# Editing a nanobody against adenylyl-sulfate kinase

The target is adenylyl-sulfate kinase from Candidatus Pelagibacteraceae, possibly a single domain of it: MKHRLIKNKGILFWITGYSGSGKTKISNKIKSFVEKKFGKTIVLSGDNFRQKFKINSYDKKSRIMLGNQYTNFLKIILDQKINIIFTVVGLYDQIRKYNVKKIDNYIEIFIDAKIKDIKINSKKMHYKKKQKNILGIDLKPELPKKSDITIKNNFKISTDQIARKIIDRLNKYEH

The starting binder is a nanobody (VHH): DVQLVESGGGLVQPGGSLRLSCAASESSFSIYNMAWYRQGPGEQRELVAVILSDGITGYADSVKGRFTISRDNAKNMVYLLMSNLRPEDTAVYYCNRALGGPWGQGTQVTVSS

Structure prediction before any mutation:
């Protein structure tokens, strides 16, 4: 069965999950497939946005506000028929609901990795230092329940294998 | 990091044109995605136009076909050419890195007969 997308709009591939879940590596590994199948594609991330804004608070309200603002930025590019693979923690329902409302071609990909597995396998320093406002430790997430693609990452298979699973699922879409 | 100074605003009649300039301090300007924002009276700041480091551009629906964003990486400049200006384009215009950064003072554009 094929899922149909609007031809004159770019596709947003929203890759969400905890910090350290493998989002960045996976996004880089699927880019060539996405570009071949769906056309011109760029990779962006929310991490640079937060760093450059020097936001003092990573609380729920601030995360939702920034998520919505980034979605507005992404829409401007998507409306030029350019696809975006976007990696973001983004684990609040209001952010994802806003994406559905604003983005014509929205494919949500949840990399479902458990915090315990991330702590063992991740190089991310904020899990190893006592930092505050970490989603899944200090802040309660609102995990997606009905993402278009959900892949469990327990770090027992390679990121190449995870990327292939995502690619297989993306083959169900027509643009 | 990078200081951004907006200029080129002014008073213009409806239908007129202005070119806004954004000068960046001495930095690796060419690697950044840049954007123009505006804030009208009593309004929230809104994204108007973007230009990526590789030259890809994008525009808000309200300005498509009337505004053109460009960059000159050799001069560390971003421009916004505004044509066919309308009273609702009245705002303080700001440039920024598209991924964030501190806001400058902006440049006022007033469209009034």
């Amino acid at each position: 069965m094929k899922h149909r997308l609007i031809k004159n709009k770019g596709i947003l591939f929203w890759i969400t999950g905890y910090s350290g879940s493998g989002k960045t590596k996976i996004s880089n590994k699927i880019k060539s497939f996405v570009e071949k199948k769906f056309g011109k594609t760029i990779v962006l991330s929310g991490d640079n946005f937060r760093q450059k804004f020097k936001i003092n608070s990573y609380d729920k309200k601030s995360r939702i506000m920034l998520g919505n603002q980034y979605t507005n930025f992404l829409k401007i590019i998507l409306d030029q028929k350019i696809n975006i693979i976007f990696t973001v923690v983004g684990l609040y329902d209001q952010i994802r609901k806003y994406n559905v409302k604003k983005i014509d071609n929205y494919i949500e990909i949840f990399i479902d990795a458990k915090i315990k597995d991330i702590k063992i396998n991740s190089k991310k320093m904020h899990y190893k230092k006592k930092q505050k406002n970490i989603l899944g430790i200090d802040l309660k997430p609102e995990l997606p329940k009905k993402s278009d693609i959900t892949i469990k990452n327990n770090f027992k298979i390679s990121t190449d294998q995870i990327a292939r699973k995502i690619i297989d699922r993306l083959n169900k879409y027509e643009h | 990091d990078v200081q951004l100074v907006e200029s080129g605003g002014g008073l213009v009649q409806p239908g007129g044109s202005l070119r806004l300039s954004c000068a960046a301090s001495e930095s690796s300007f060419s690697i950044y995605n840049m954007a123009w924002y505006r804030q009208g009276p009593g309004e929230q700041r809104e994204l108007v136009a973007v230009i990526l480091s590789d030259g890809i551009t994008g525009y808000a629906d309200s300005v498509k076909g009337r505004f053109t964003i460009s960059r000159d990486n050799a001069k560390n400049m971003v421009y916004l050419l505004m044509s066919n200006l309308r009273p609702e384009d009245t705002a303080v215009y700001y440039c920024n890195r598209a991924l964030g950064g501190p806001w400058g003072q902006g440049t006022q554009v007033t469209v009034s007969s």

The site is a largely helical, hydrophobic patch of the target that includes Phe49, Tyr70, Phe73, Ile76 and Ile77, with polar residues such as Lys52 and Gln80 around it. All structures and binding effects here come from modelling, and none has been tested experimentally.

Each step edits the parent sequence, meaning the best design so far. Numbering is sequential along each chain, without an antibody numbering scheme.

## Step 1: p.Leu52Gly

Carrying p.Leu52Gly, the binder is predicted to interact far more weakly with the target than the parent sequence does. In CDR2, Leu52 rests against target Phe73 and Ile77, while the glycine variant has no reliable pose. Removing the side chain probably leaves a hydrophobic gap and loosens the loop.

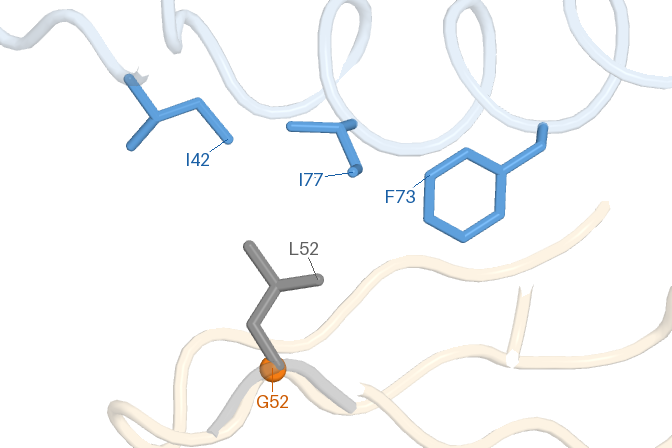
Binder edit p.Leu52Gly on the parent's pose near target Ile42, Phe73 and Ile77, with the old side chain gray, the new residue orange and target residues blue. The close-ups each come from a single predicted structure, whose polar contacts are dashed; the description keeps to bonds found in a majority of the models.

## Step 2: p.Ile56Phe

For p.Ile56Phe, the predicted call is worse binding. Binder Ile56, also in CDR2, only grazes target Lys40, Ile42 and Ile82, and with phenylalanine the model cannot place the binder confidently. A larger hydrophobic group is evidently not enough here, although such light contacts don't reveal why.

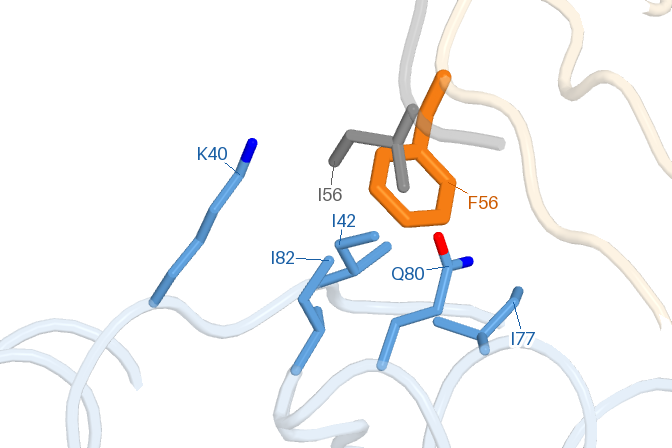
Binder edit p.Ile56Phe with target Lys40, Ile42, Ile77, Gln80 and Ile82.

## Step 3: p.Ile56Ser

Introducing p.Ile56Ser sharply decreases predicted affinity. A small polar side chain replaces the one brushing target Lys40, Ile42 and Ile82, and the binding pose becomes uncertain. Since phenylalanine also loses ground, isoleucine's particular size and branching may be what suits this position.

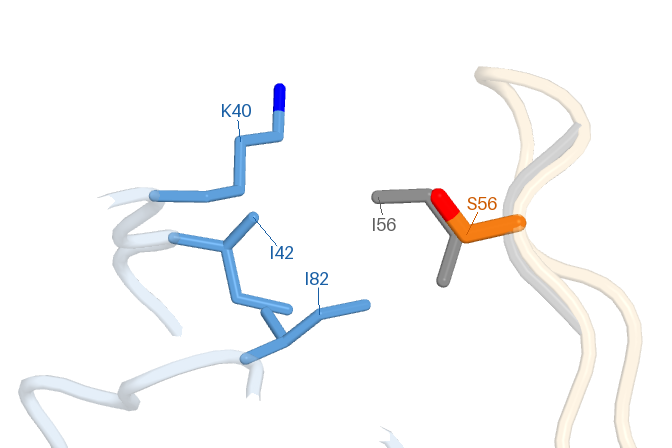
Binder edit p.Ile56Ser on the parent's pose, near target Lys40, Ile42 and Ile82.

## Step 4: p.Leu99Val

With p.Leu99Val, predicted binding moves strongly upward. In CDR3, Leu99 packs against target Phe49 and Tyr70. Valine keeps both and adds Leu66 and Gln69, while binder Val50 picks up target Ile76.

A shorter side chain reaching more neighbours suggests that the loop now seats more closely. Val99 joins the parent sequence.

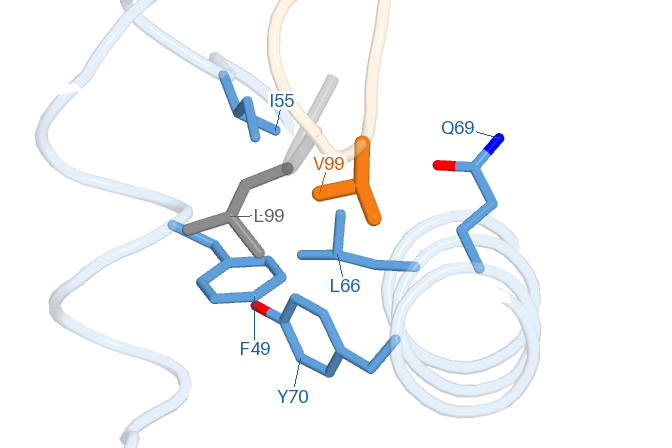
Binder edit p.Leu99Val, with the old binder laid onto the new pose, near target Phe49, Leu66, Gln69 and Tyr70.

## Step 5: p.Ile56Pro

I'd call p.Ile56Pro a loser for predicted binding, by a wide margin. The parent's Ile56 skims target Ile42 and Ile82, and the proline variant finds no convincing placement. Proline restricts the backbone and removes its amide hydrogen, so it may distort CDR2 as well as giving up isoleucine's shape.

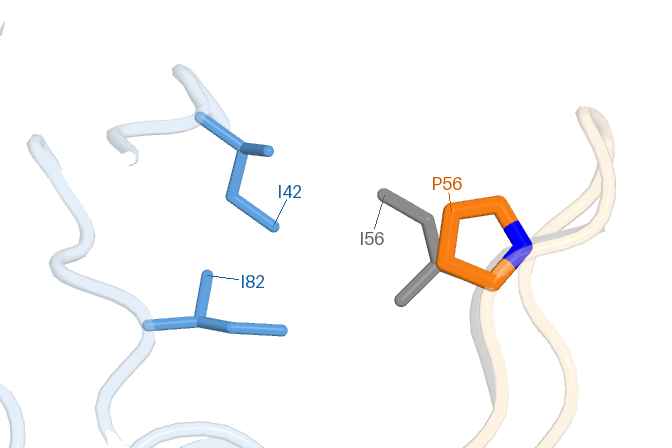
Binder edit p.Ile56Pro on the parent's pose, near target Ile42 and Ile82.

## Step 6: p.Thr57Ala + p.Tyr59Val

Versus the parent sequence, p.Thr57Ala + p.Tyr59Val is predicted to bind better. In CDR2, Thr57's backbone hydrogen bond to target Gln80 gives way to Ala57's light contact with Ile77 and Gln80. Val59 grazes target Ile76 and Gln80, as tyrosine does.

Elsewhere, binder Asn33 gains a hydrogen bond to target Asn48 and packing on Phe73, and binder Leu52 trades target Ile77 for Leu44. The smaller side chains may let the binder settle differently, but neither edit can take the credit alone. Both carry forward.

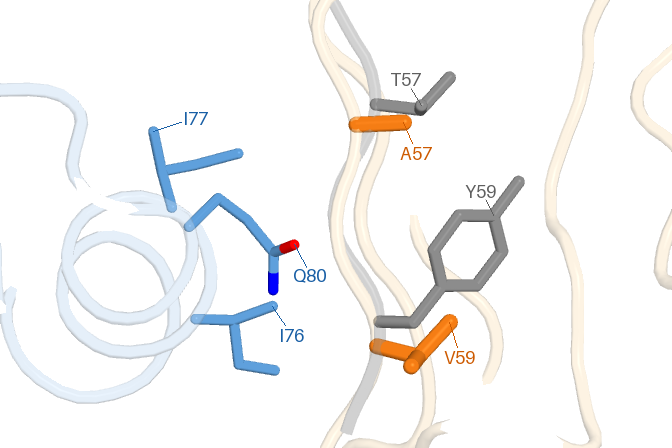
Binder edits p.Thr57Ala + p.Tyr59Val with target Ile76, Ile77 and Gln80.

## Step 7: p.Asn33Ser + p.Gly58Arg

Carrying p.Asn33Ser + p.Gly58Arg, the binder forms a much weaker predicted interaction, with no dependable pose. In the parent, CDR1's Asn33 hydrogen-bonds to target Asn48 and leans on Phe73, while CDR2's Gly58 lies lightly against Ile76, Ile77 and Gln80. Serine may be too short, arginine too bulky, or both.

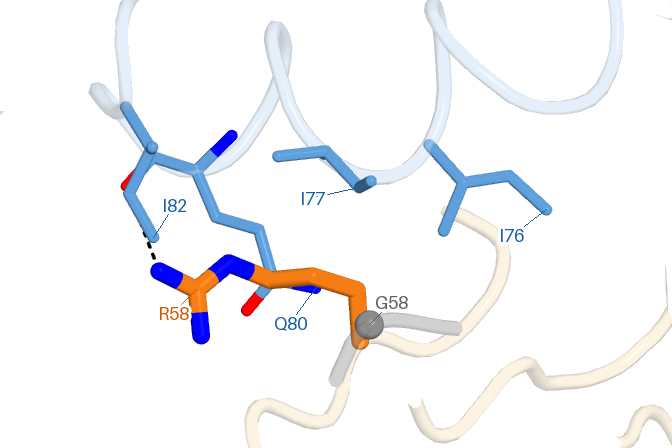
Binder edit p.Gly58Arg with target Ile76, Ile77, Gln80 and Ile82.

## Step 8: p.Leu52Tyr + p.Ala98Ser

For p.Leu52Tyr + p.Ala98Ser, the call is far worse predicted binding. Binder Leu52 packs on target Leu44 and Phe73, and CDR3's Ala98 on Phe49 and Phe73. The variant cannot be positioned with confidence. Both edits bring a hydroxyl to a greasy surface, and tyrosine adds bulk, so either could be responsible.

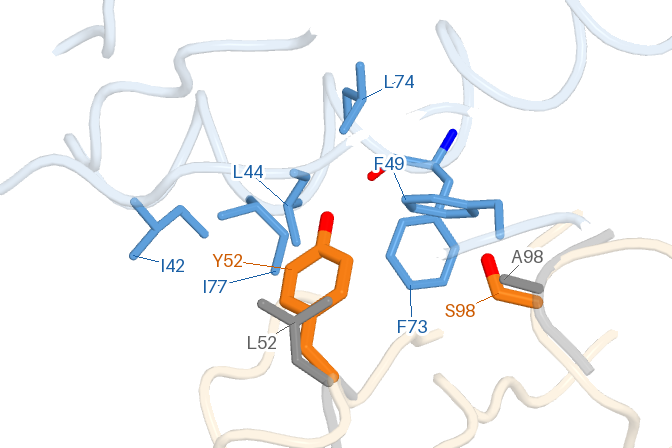
Binder edits p.Leu52Tyr + p.Ala98Ser on the parent's pose, near target Leu44, Phe49, Phe73 and Ile77.

## Step 9: p.Ile51Val

Introducing p.Ile51Val leaves predicted affinity about unchanged. Either residue at this CDR2 position makes only glancing contact with target Phe73. Valine keeps the branched, hydrophobic character, and the missing carbon apparently matters little. The parent keeps Ile51.

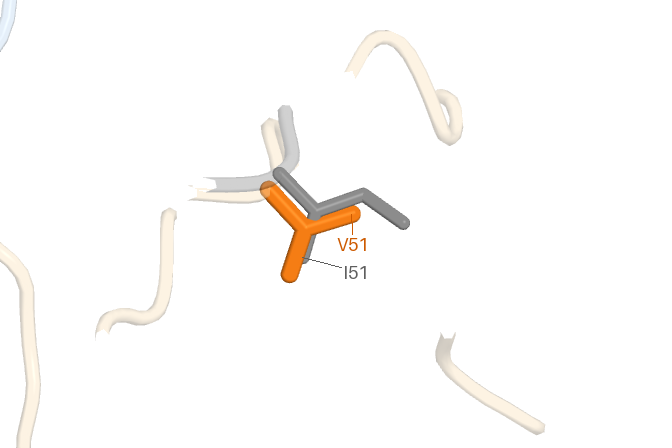
Binder edit p.Ile51Val, with no target residue close enough to be drawn.

## Step 10: p.Leu52Gly

With p.Leu52Gly, now on the updated parent, predicted binding heads steeply downward. Here Leu52 sits against target Leu44 and Phe73, and glycine again leaves the pose unresolved. Seeing this in both backgrounds strengthens the inference that the side chain helps anchor the binder.

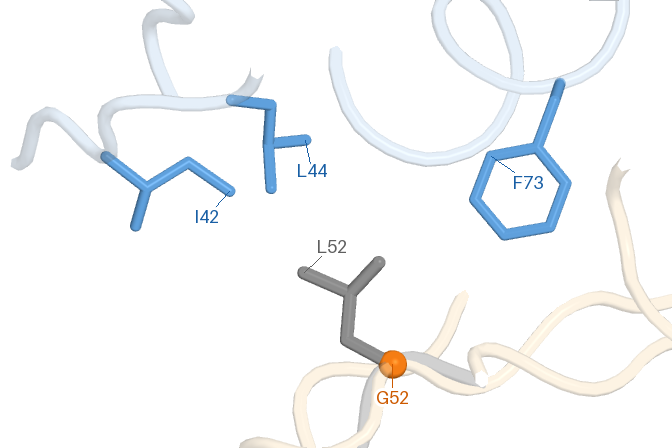
Binder edit p.Leu52Gly on the parent's pose, near target Ile42, Leu44 and Phe73.

## Step 11: p.Val50Ile

I'd call p.Val50Ile a loser for predicted binding. Both side chains at this CDR2 position pack on target Phe73, Ile76 and Ile77. Around it, binder Leu52 gains target Ile77, binder Ile56 gains Ile42, and the Ala57 backbone hydrogen-bonds to Gln80, but binder Asn33 loses its packing on Phe73.

The extra carbon may nudge the binder off its preferred seat, though the contacts alone don't explain the decline. Added contacts need not mean a better design.

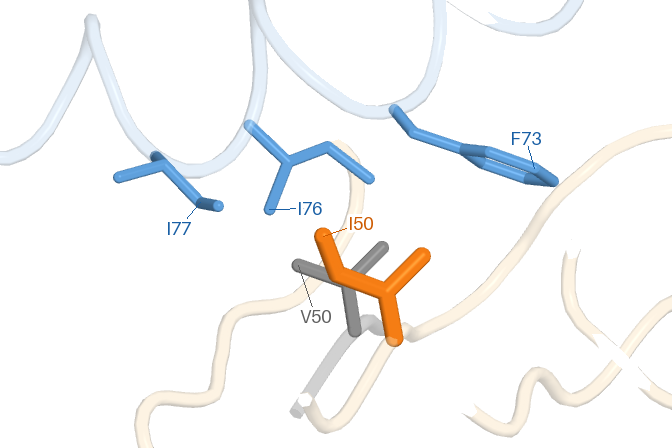
Binder edit p.Val50Ile with target Phe73, Ile76 and Ile77.

## Step 12: p.Val50Ile + p.Leu52Ser

Versus the parent sequence, p.Val50Ile + p.Leu52Ser is expected to bind far worse. The parent's Val50 and Leu52 together cover target Leu44, Phe73, Ile76 and Ile77, while this variant has no trustworthy pose. Ile50 alone costs less, so serine probably adds to the damage by being too small and polar to replace leucine.

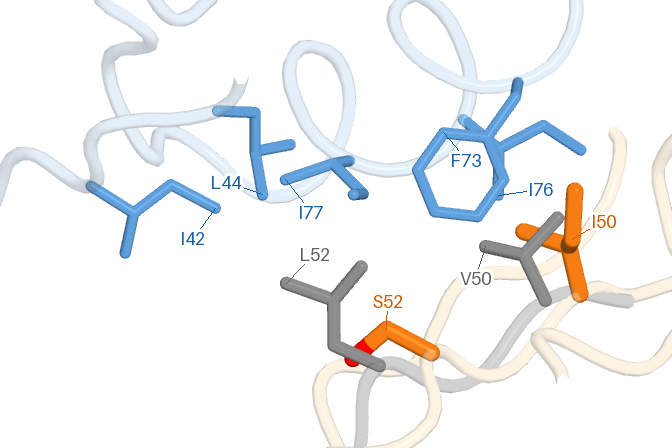
Binder edits p.Val50Ile + p.Leu52Ser with target Leu44, Phe73, Ile76 and Ile77.

## Step 13: p.Tyr32Phe + p.Val59Ala

Carrying p.Tyr32Phe + p.Val59Ala, the binder roughly matches the parent sequence in predicted binding. In CDR1, phenylalanine packs on target Gln51 just as tyrosine does, and Ala59 retains valine's light touch on Ile76 and Gln80. Neither the hydroxyl nor valine's branches seem essential, though the edits are only tested together. Neither is kept.

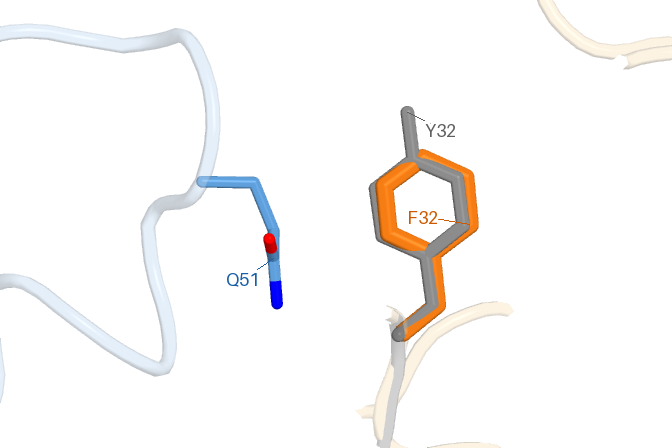
Binder edit p.Tyr32Phe with target Gln51.

## Step 14: p.Ala35Arg

For p.Ala35Arg, the predicted call is far worse binding. Ala35, at the end of CDR1, just reaches target Phe73, and with arginine no clear pose emerges. A long, charged side chain probably has neither room nor a suitable partner beside this aromatic surface.

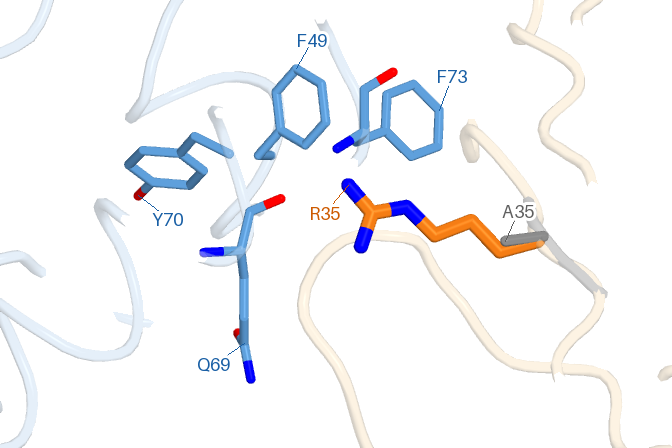
Binder edit p.Ala35Arg on the parent's pose, near target Phe49, Gln69, Tyr70 and Phe73.

## Step 15: p.Asn33Ser + p.Ile51Gln

Introducing p.Asn33Ser + p.Ile51Gln greatly decreases predicted affinity. Ser33 lacks asparagine's hydrogen bond to target Asn48 and its packing on Phe73, meeting Phe53 instead. Gln51 on the binder loses isoleucine's faint contact with Phe73.

Other packing goes too: binder Tyr32 leaves target Gln51, binder Leu52 leaves Leu44, and binder Ala98 leaves Phe49. That suggests a shift across the interface. Both designs containing Ser33 fare badly, but each has a second edit, so serine's share remains uncertain.

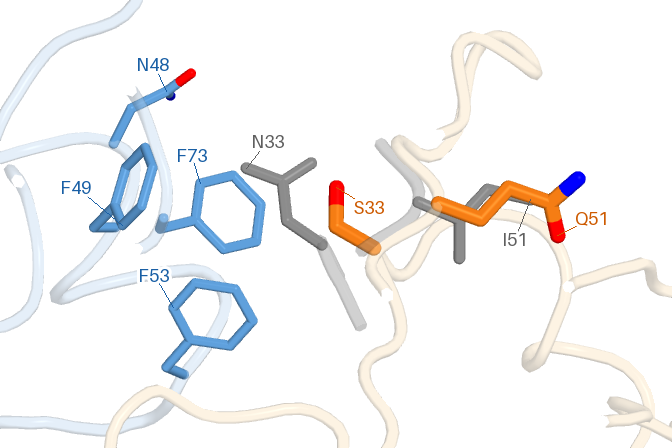
Binder edits p.Asn33Ser + p.Ile51Gln with target Asn48, Phe49, Phe53 and Phe73.

## Step 16: p.Gly58Asp

With p.Gly58Asp, predicted binding turns sharply downward. Binder Gly58 sits beside target Ile76, Ile77 and Gln80, and aspartate leaves the binder without a credible placement. The design with arginine here also falls, so I suspect limited room or a need for glycine's backbone freedom more than the sign of the charge.

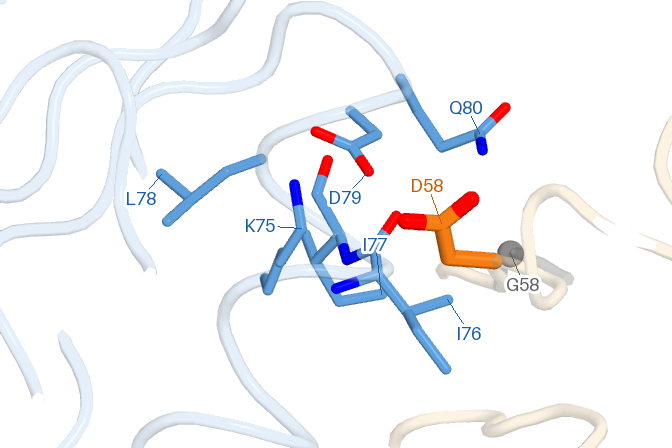
Binder edit p.Gly58Asp on the parent's pose, near target Ile76, Ile77, Asp79 and Gln80.

## Step 17: p.Leu52Ile

I'd call p.Leu52Ile neutral for predicted binding. Isoleucine preserves the binder's packing on target Leu44 and Phe73. Set against the glycine, serine and tyrosine variants, this suggests that the spot needs a medium-sized aliphatic group but tolerates different branching. The parent keeps Leu52.

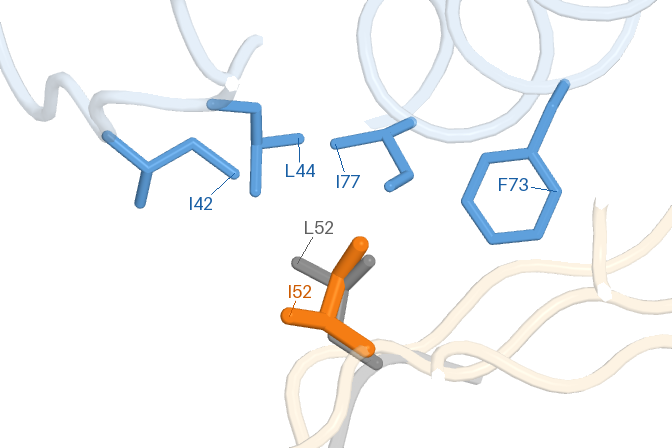
Binder edit p.Leu52Ile with target Ile42, Leu44, Phe73 and Ile77.

## The resulting design

The best design is the one from step 6, carrying p.Thr57Ala + p.Tyr59Val + p.Leu99Val. Its modelled interface is confident, and it is predicted to bind far better than the starting nanobody.

Final sequence: DVQLVESGGGLVQPGGSLRLSCAASESSFSIYNMAWYRQGPGEQRELVAVILSDGIAGVADSVKGRFTISRDNAKNMVYLLMSNLRPEDTAVYYCNRAVGGPWGQGTQVTVSS

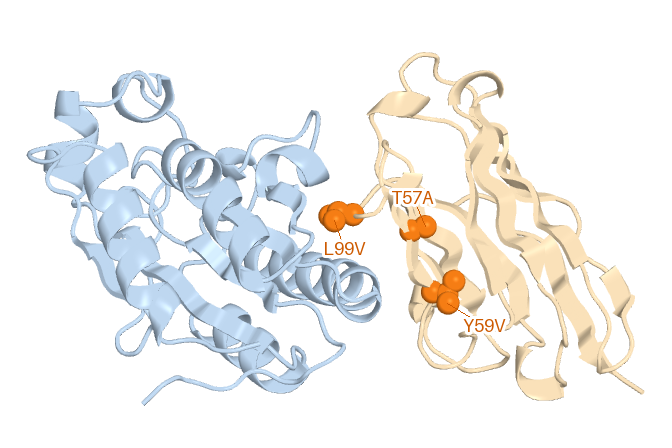
The whole final complex, with the target pale blue, the binder pale orange and the side chains that differ from the start as orange spheres.

## What this target wants from a binder

The predictions favor compact hydrophobic side chains around target Phe73 and its neighbours. Binder Val50 covers Phe73, Ile76 and Ile77, and does better than isoleucine. Position 52 suits leucine or isoleucine against Leu44 and Phe73. In CDR3, Ala98 fits against Phe49 and Phe73, while Val99 meets Phe49, Leu66 and Tyr70 and is the only edit shown to help on its own.

Around that core, the models favor keeping binder Ile56, which packs on target Ile77 in the final complex, and pairing Ala57 with Val59. Binder Asn33 supplies a hydrogen bond to target Asn48, and an aromatic ring at position 32 rests on target Gln51.

Some contacts go untested: binder Asp1 forms a salt bridge with target Lys52, binder Leu47 packs on Asn72 and Ile76, and binder Arg97 on Phe53. Binder Asp61 remains close to the like-charged target Asp79.

The predictions argue against stripping the side chain from binder position 52, putting phenylalanine, serine or proline at 56, and replacing the small Ala35 or Gly58 with charged residues. Even positions that hardly touch the target can be sensitive, so the favored approach is to preserve this close, mostly aliphatic fit without adding bulk.